A tryptophan flanked by serine and glutamate sat on a strand of the target, an acylphosphatase from Marinoscillum, at the site where a 123-residue nanobody was modelled. Every structure and binding outcome here was computed, and none came from an experiment.

Target sequence: MALEIRCFGKVQGVFFRASTKNLADDLKLKGWVQNEVEGSVLIHAEGDYKKLAELLEWSKEGPQFAVVNRVESWEAPDEDYPTFEIRQR

Starting nanobody: QLQLQESGPGLVKPSETLSLTCTVSGGLLFLTETRNGWIRQPPGKGLEWIGHIKADGSTNYNPSLENRVTISVDTSKNQFSLKLSSVTAADTAVYYCARRSIFPRSGRVVLVRGQGTLVTVSS

This is the structural model for those sequences.
Amino acid sequence: MALEIRCFGKVQGVFFRASTKNLADDLKLKGWVQNEVEGSVLIHAEGDYKKLAELLEWSKEGPQFAVVNRVESWEAPDEDYPTFEIRQR
Amino acid sequence: QLQLQESGPGLVKPSETLSLTCTVSGGLLFLTETRNGWIRQPPGKGLEWIGHIKADGSTNYNPSLENRVTISVDTSKNQFSLKLSSVTAADTAVYYCARRSIFPRSGRVVLVRGQGTLVTVSS
């Protein structure tokens, strides 16, 4: 299963992407996380749906200095990424 | 694979409440654009939409049924349900739970439906 998650708020410049990768690796999820031009963070994650639910729940708060105002999520096609990586803008 | 499965009694007495549960397996109950709901098909007739529920708890019901319909969720069990009160023989139908999702980047709509369960209203 694959999930896309978009986080809005004070989410860039607060180690959001690094924290996402660390959690995704612990959950054995694959995919990527990136900063978006309009200031949001976009996550694409693939794996077990219960682990995807854990990542989604975490993303509602994010790391210590993030302020997450809104989270949107939707199903996405599997793209069979071999790892979880931070993508640059 | 995300799957939907209906459960509940197949026989309901007139004037009582029809109660069905849909279990979602292999996926999350709700995402932002998810609509989970119910349709039915009376014997020899076309499909009739009953209603749906969204992640924020808001509901939208078929106006012809709205006075008798409640759709609710149980997130701890990954389930949603239908209650249809004051049933008559006209409510005899195959009942399906159904789910609509959108892939926003492609705009593709995904529809998933259960196998259906026959509910007969009879004394």

Numbering runs sequentially along each chain, without an antibody scheme. The tryptophan was target W74, within the stretch from E72 to E75. The binder met this strand with L31 and T32 of CDR1 and R99, S101, F103 and P104 of CDR3, while its L28 lay against target M1 and A53 and its R105 reached target E4. Each candidate was made from the best design so far, the parent.

## Candidate 1: T32→V

I'd call T32→V, in CDR1, a predicted loser for binding. The threonine had rested against target E72 and S73 and hydrogen-bonded to the S73 backbone, whereas the variant could not be placed reliably. Valine has nearly the same shape but no hydroxyl, so I suspect that polar group mattered.

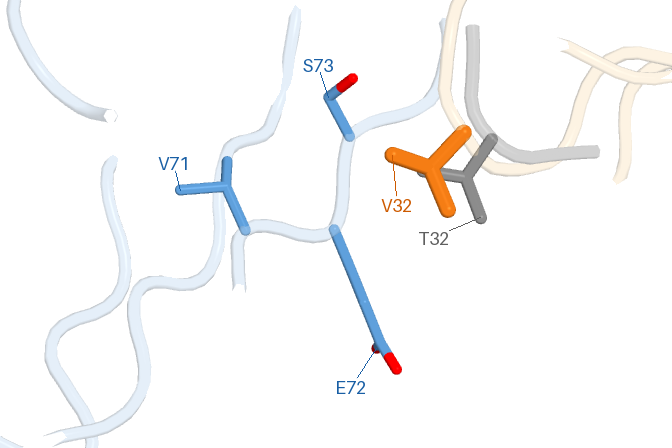
T32→V beside target V71, E72 and S73, with the old side chain gray, the new one orange and target residues blue. In every panel, a dashed line is a polar contact in that particular model; the text follows the consensus of the predictions, so the two can differ.

## Candidate 2: V109→L

Grafting V109→L onto the parent left its predicted grip about the same. Neither side chain at this CDR3 position kept in contact with the target. The hydrogen bond from binder S101 to target E75 disappeared at no evident cost, and the parent stayed.

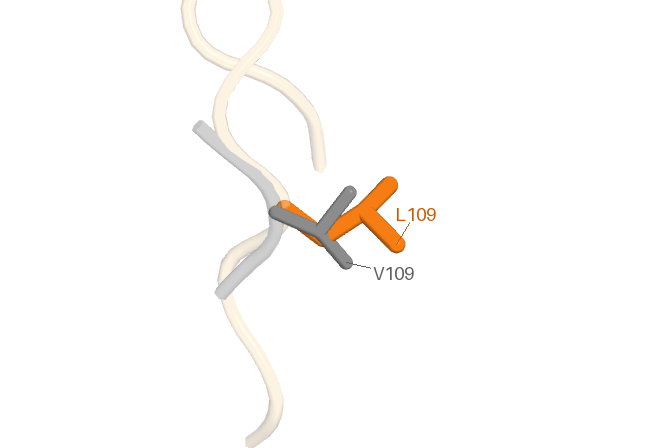
V109→L, with no target residue near enough to draw.

## Candidate 3: I102→Y

Judged against the parent, the I102→Y variant's modelled hold was firmer, and the change was carried forward. In CDR3, isoleucine had grazed target W74 and E75, and tyrosine merely grazed W74. The gains appeared in CDR1, where binder T32 and E33 added backbone hydrogen bonds to target S73, although E33 also approached the like charge of target E72. Tyrosine may have helped indirectly, by settling the loops against the strand.

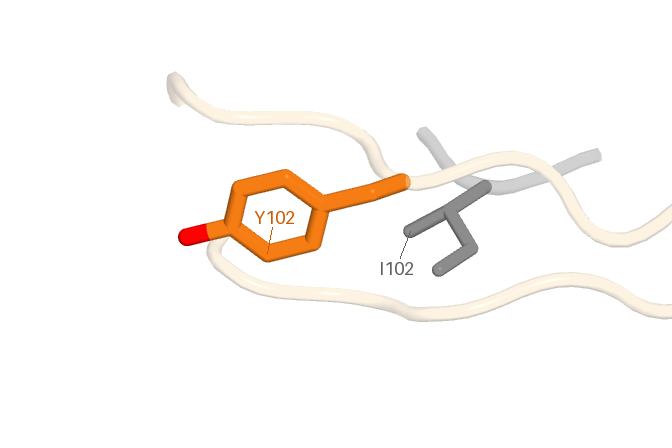
I102→Y, with no target residue within drawing distance.

## Candidate 4: R105→M

I'd call R105→M a heavy loser for predicted binding. This CDR3 arginine had formed a salt bridge with target E4, and with methionine no dependable arrangement of the complex emerged. Methionine is long but uncharged, which suggested that the charge pair helped anchor the loop.

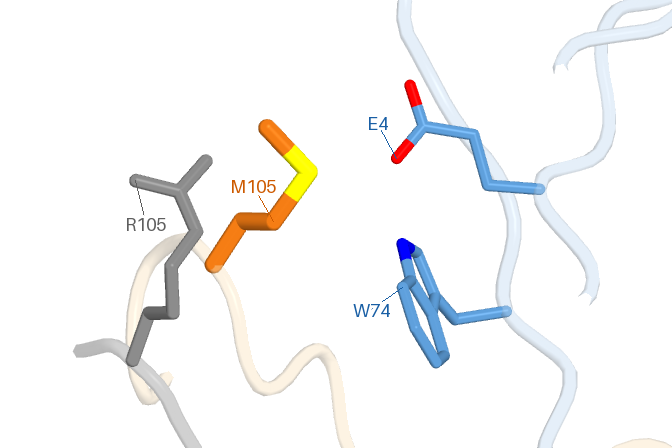
R105→M near target E4 and W74, with the old binder laid onto the new pose.

## Candidate 5: R105→K

Putting R105→K into the parent loosened its computed grip. Lysine preserved the salt bridge to target E4, though binder F103 lost its contact with target P77. The setback was milder than with methionine, so positive charge seemed to supply part of what was needed, and arginine's reach or broad guanidinium group perhaps the rest.

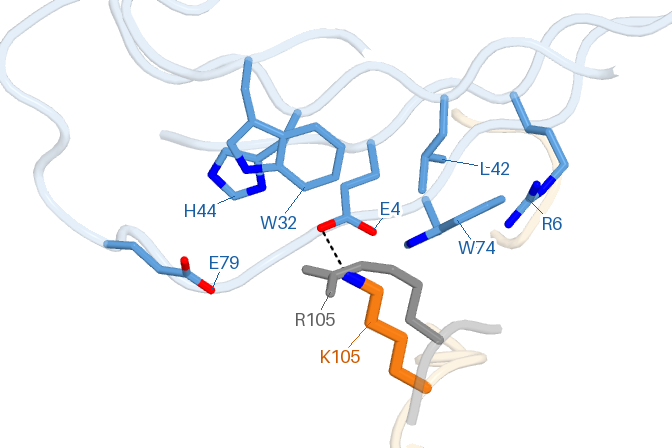
R105→K among target residues including E4, W32, L42, H44 and W74.

## Candidate 6: L31→F

Against the parent, the L31→F variant's predicted hold was far looser. The CDR1 leucine had nestled among target L3, S73, W74 and E75, while the phenylalanine variant found no trustworthy placement. Both residues are hydrophobic, so the likely trouble was fitting a larger, rigid ring into a space that suited leucine.

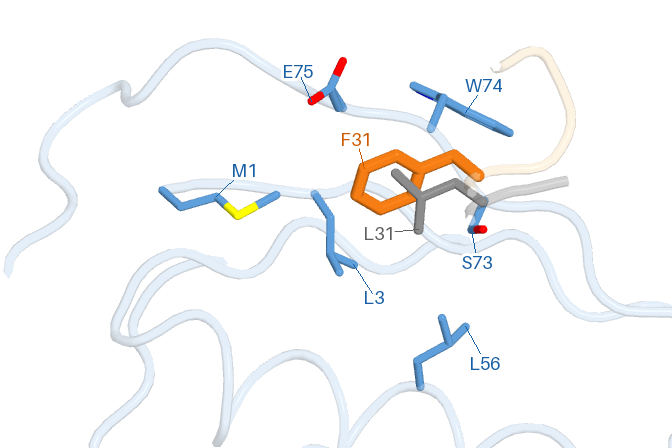
L31→F amid target M1, L3, L56, S73, W74 and E75.

## Candidate 7: T34→S/V110→T

I'd call T34→S/V110→T a winner for modelled binding, and it became the parent. Position 34 in CDR1 only brushed target E75 before and after, and position 110 in CDR3 had no lasting target contact either way. Elsewhere, binder R105 came to lie against target W32. A small adjustment of the loops could explain that, but neither change could be credited alone.

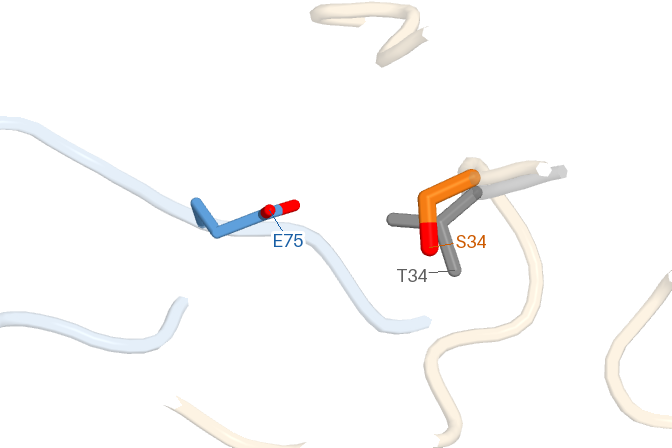
T34→S beside target E75.

## Candidate 8: F103→N

Grafting F103→N onto the parent greatly improved its predicted grip, and the change was kept. The CDR3 phenylalanine had lain across target E75 and A76. Asparagine instead settled against target W74 and hydrogen-bonded to it. My reading is that a compact amide making a directed bond suited this spot better than a greasy ring beside a glutamate.

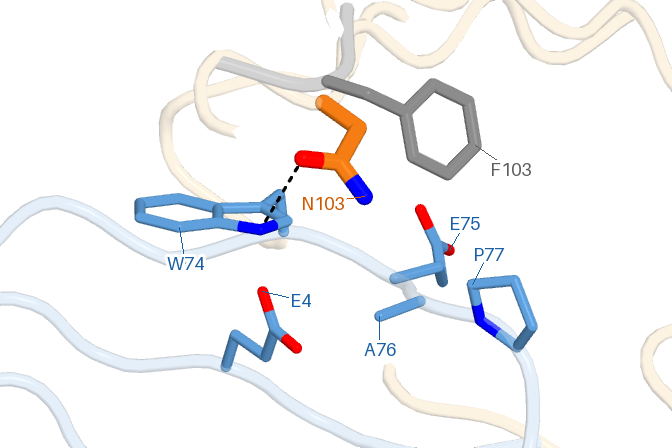
F103→N with target E4, W74, E75, A76 and P77.

## Candidate 9: P104→L

Compared with the parent, the P104→L variant had a much looser computed hold. Proline in CDR3 had rested on target W74, and leucine reached E72 as well. However, binder T32 and E33 lost backbone hydrogen bonds to target S73. The extra bulk, or the loss of proline's rigidity, may have disturbed the pairing of CDR1 with the strand.

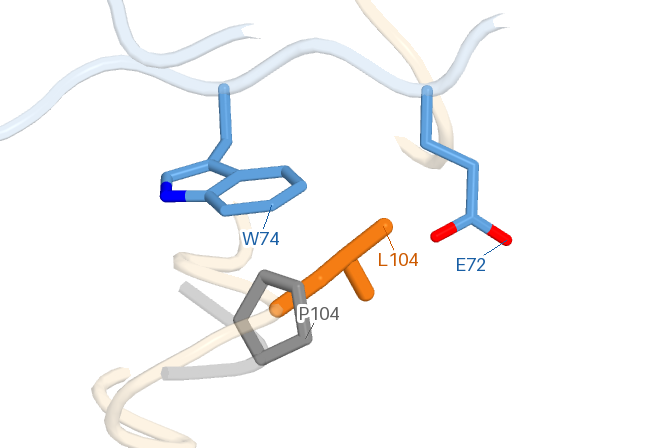
P104→L beside target E72 and W74.

## Candidate 10: L28→D

I'd call L28→D a loser for predicted binding, by a wide margin. This CDR1 leucine had leaned on A53 in a target helix, while aspartate only skimmed target M1, L3, A53, L56 and E75. A carboxylate was probably ill suited to these mostly nonpolar neighbours, which offered little to replace the water around it.

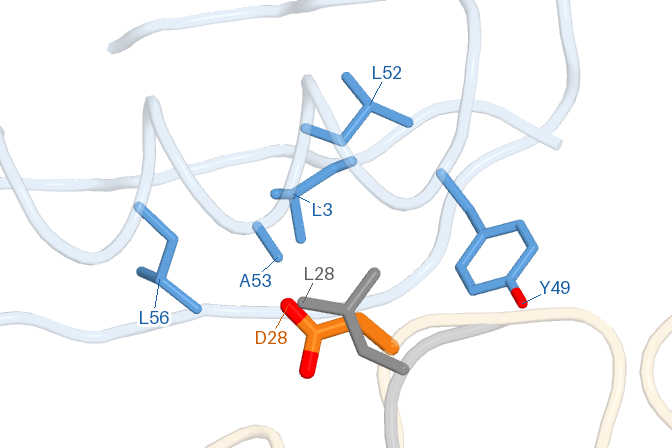
L28→D facing target L3, Y49, L52, A53 and L56.

## Candidate 11: G26→D/S34→D

Adding G26→D/S34→D to the parent's CDR1 weakened its modelled grip. Glycine had grazed target Y49, and D26 grazed M1 too, while D34 gave up serine's light touch on target E75. Binder L28 and R105 gained some packing, but E33 no longer packed against target S73, and binder S101 lost its hydrogen bond to target E75. Added negative charge near an acidic strand was a plausible cause, though the two changes were not tested separately.

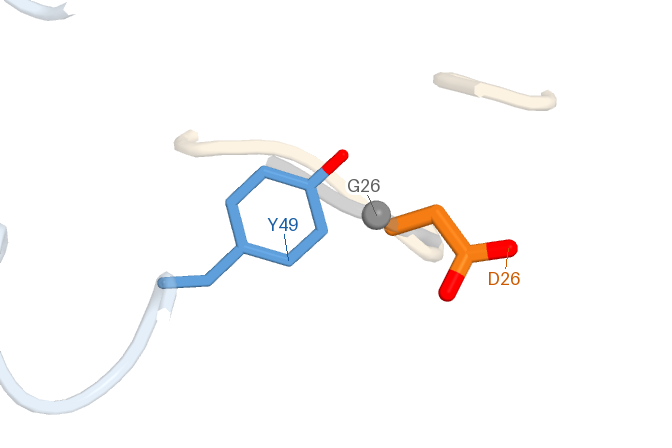
G26→D beside target Y49.

## Candidate 12: P104→Y

Judged against the parent, the P104→Y variant's predicted hold was far weaker. Like leucine, tyrosine covered target E72 as well as W74, and again CDR1 suffered, with binder E33 losing its backbone pairing and packing with target S73. Similar results from an aliphatic and an aromatic residue argued that proline's small, constrained ring mattered more than added surface.

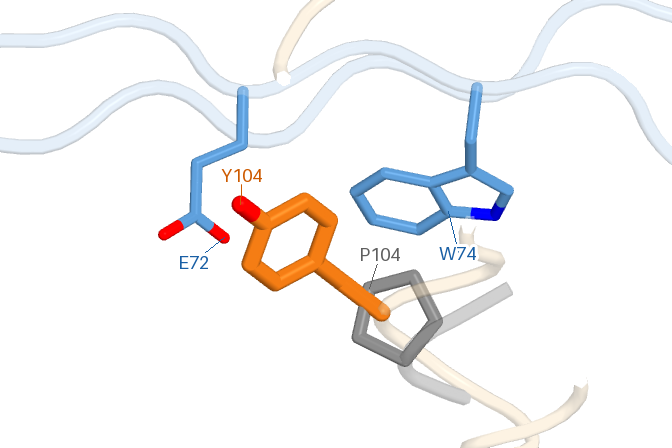
P104→Y beside target E72 and W74.

## Candidate 13: Y102→F

I'd call Y102→F neutral for predicted binding, and the parent kept its tyrosine. Either ring made only glancing contact with target W74. The hydroxyl therefore looked dispensable, and the earlier gain over isoleucine probably came from the aromatic ring.

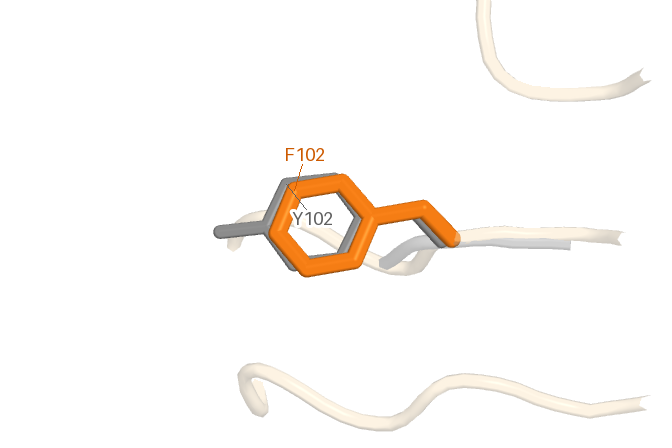
Y102→F, with no target residue close enough to show.

## Candidate 14: S101→Y

Grafting S101→Y onto the parent sharply loosened its computed grip. The CDR3 serine had hydrogen-bonded to target E75, whereas tyrosine pressed against that residue and bonded to its backbone. The binder shifted and picked up contacts elsewhere, but its L31 came away from target L3 and W74, and its T32 lost a hydrogen bond to target S73. The large ring apparently levered CDR1 out of its seat.

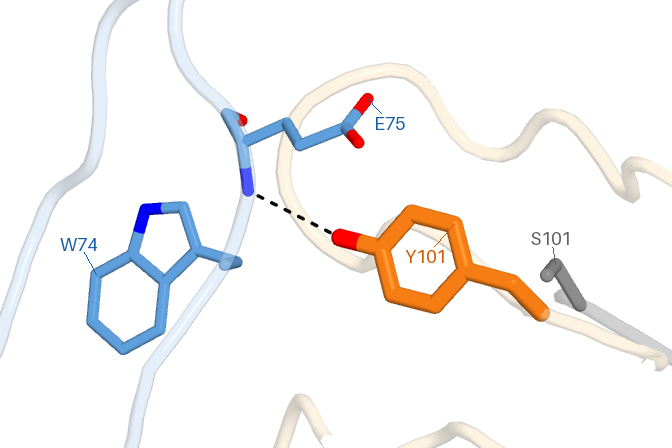
S101→Y near target W74 and E75, with the old binder overlaid on the new pose.

## Candidate 15: T32→I

Relative to the parent, the T32→I variant's modelled hold was far looser. Threonine's packing on target E72 and hydrogen bonds with S73 gave way to faint contact, and neighbouring binder E33 lost its backbone pairing with target S73 too. Isoleucine and valine both retain threonine's branching, so the missing hydroxyl was the likeliest shared cause, perhaps aggravated here by bulk.

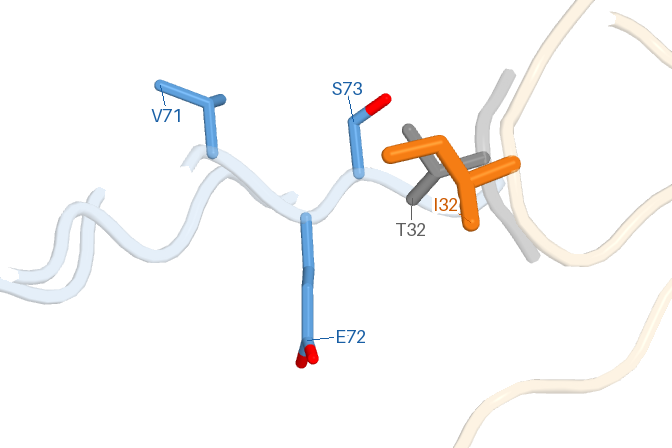
T32→I beside target V71, E72 and S73.

## Candidate 16: G26→P/R99→F

I'd call G26→P/R99→F a severe loser for predicted binding. G26 in CDR1 had just brushed target Y49, and R99 in CDR3 had formed a salt bridge with target E75. The variant gave no reliable complex to inspect. Losing the charge pair could have done the harm, as could forcing proline into a flexible glycine position, and the blame could not be divided.

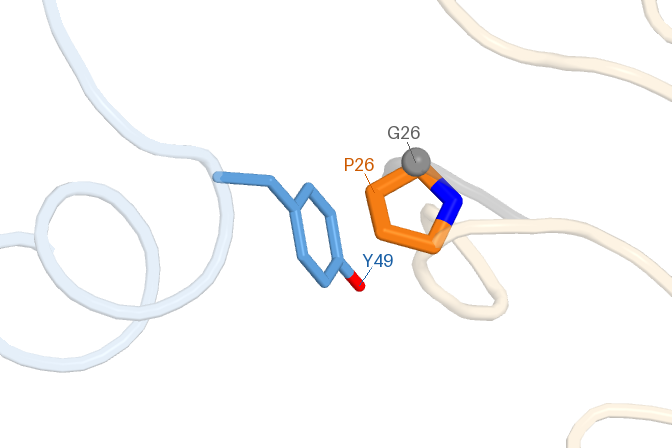
G26→P near target Y49, with the old binder laid onto the new pose.

## The best design and what the target favored

The best design was candidate 8, which carried T34→S/I102→Y/F103→N/V110→T. It was predicted to bind far better than the start, with a confidently modelled interface.

Final nanobody: QLQLQESGPGLVKPSETLSLTCTVSGGLLFLTESRNGWIRQPPGKGLEWIGHIKADGSTNYNPSLENRVTISVDTSKNQFSLKLSSVTAADTAVYYCARRSYNPRSGRVTLVRGQGTLVTVSS

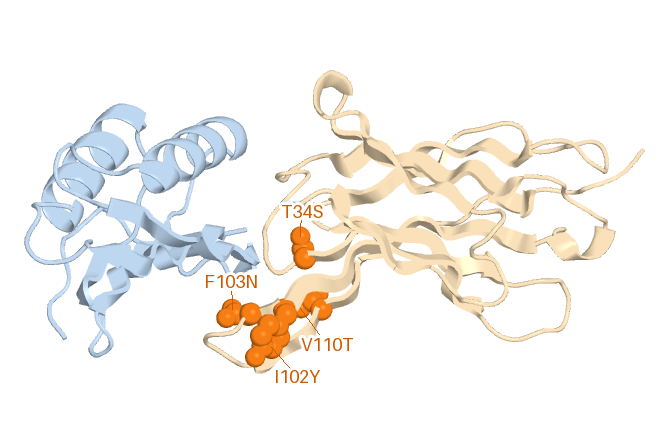
The whole final complex, with the target pale blue, the binder pale orange and side chains that differ from the start as orange spheres.

The predictions favored a binder whose CDR1 backbone paired with target S73 through positions 32 and 33, with threonine at 32. Beside that pairing they favored leucine at 31, against target L3 and the strand, and leucine at 28, against the helix. In CDR3 they favored asparagine at 103 and proline at 104 around target W74, arginine at 105 for target E4 and W32, and an aromatic ring at 102. Target E75 was met by a small serine at binder position 101 and by arginine at 99, although that arginine was never changed alone.

The predictions disfavored aspartate at binder position 28, hydrophobic replacements at 32, loss of the arginine at 105 and, less certainly, additional acids elsewhere in CDR1. Larger side chains at 31, 101 and 104 all fared badly, and at the latter two, new local contacts did not appear to repay the disturbed hydrogen bonding to target S73.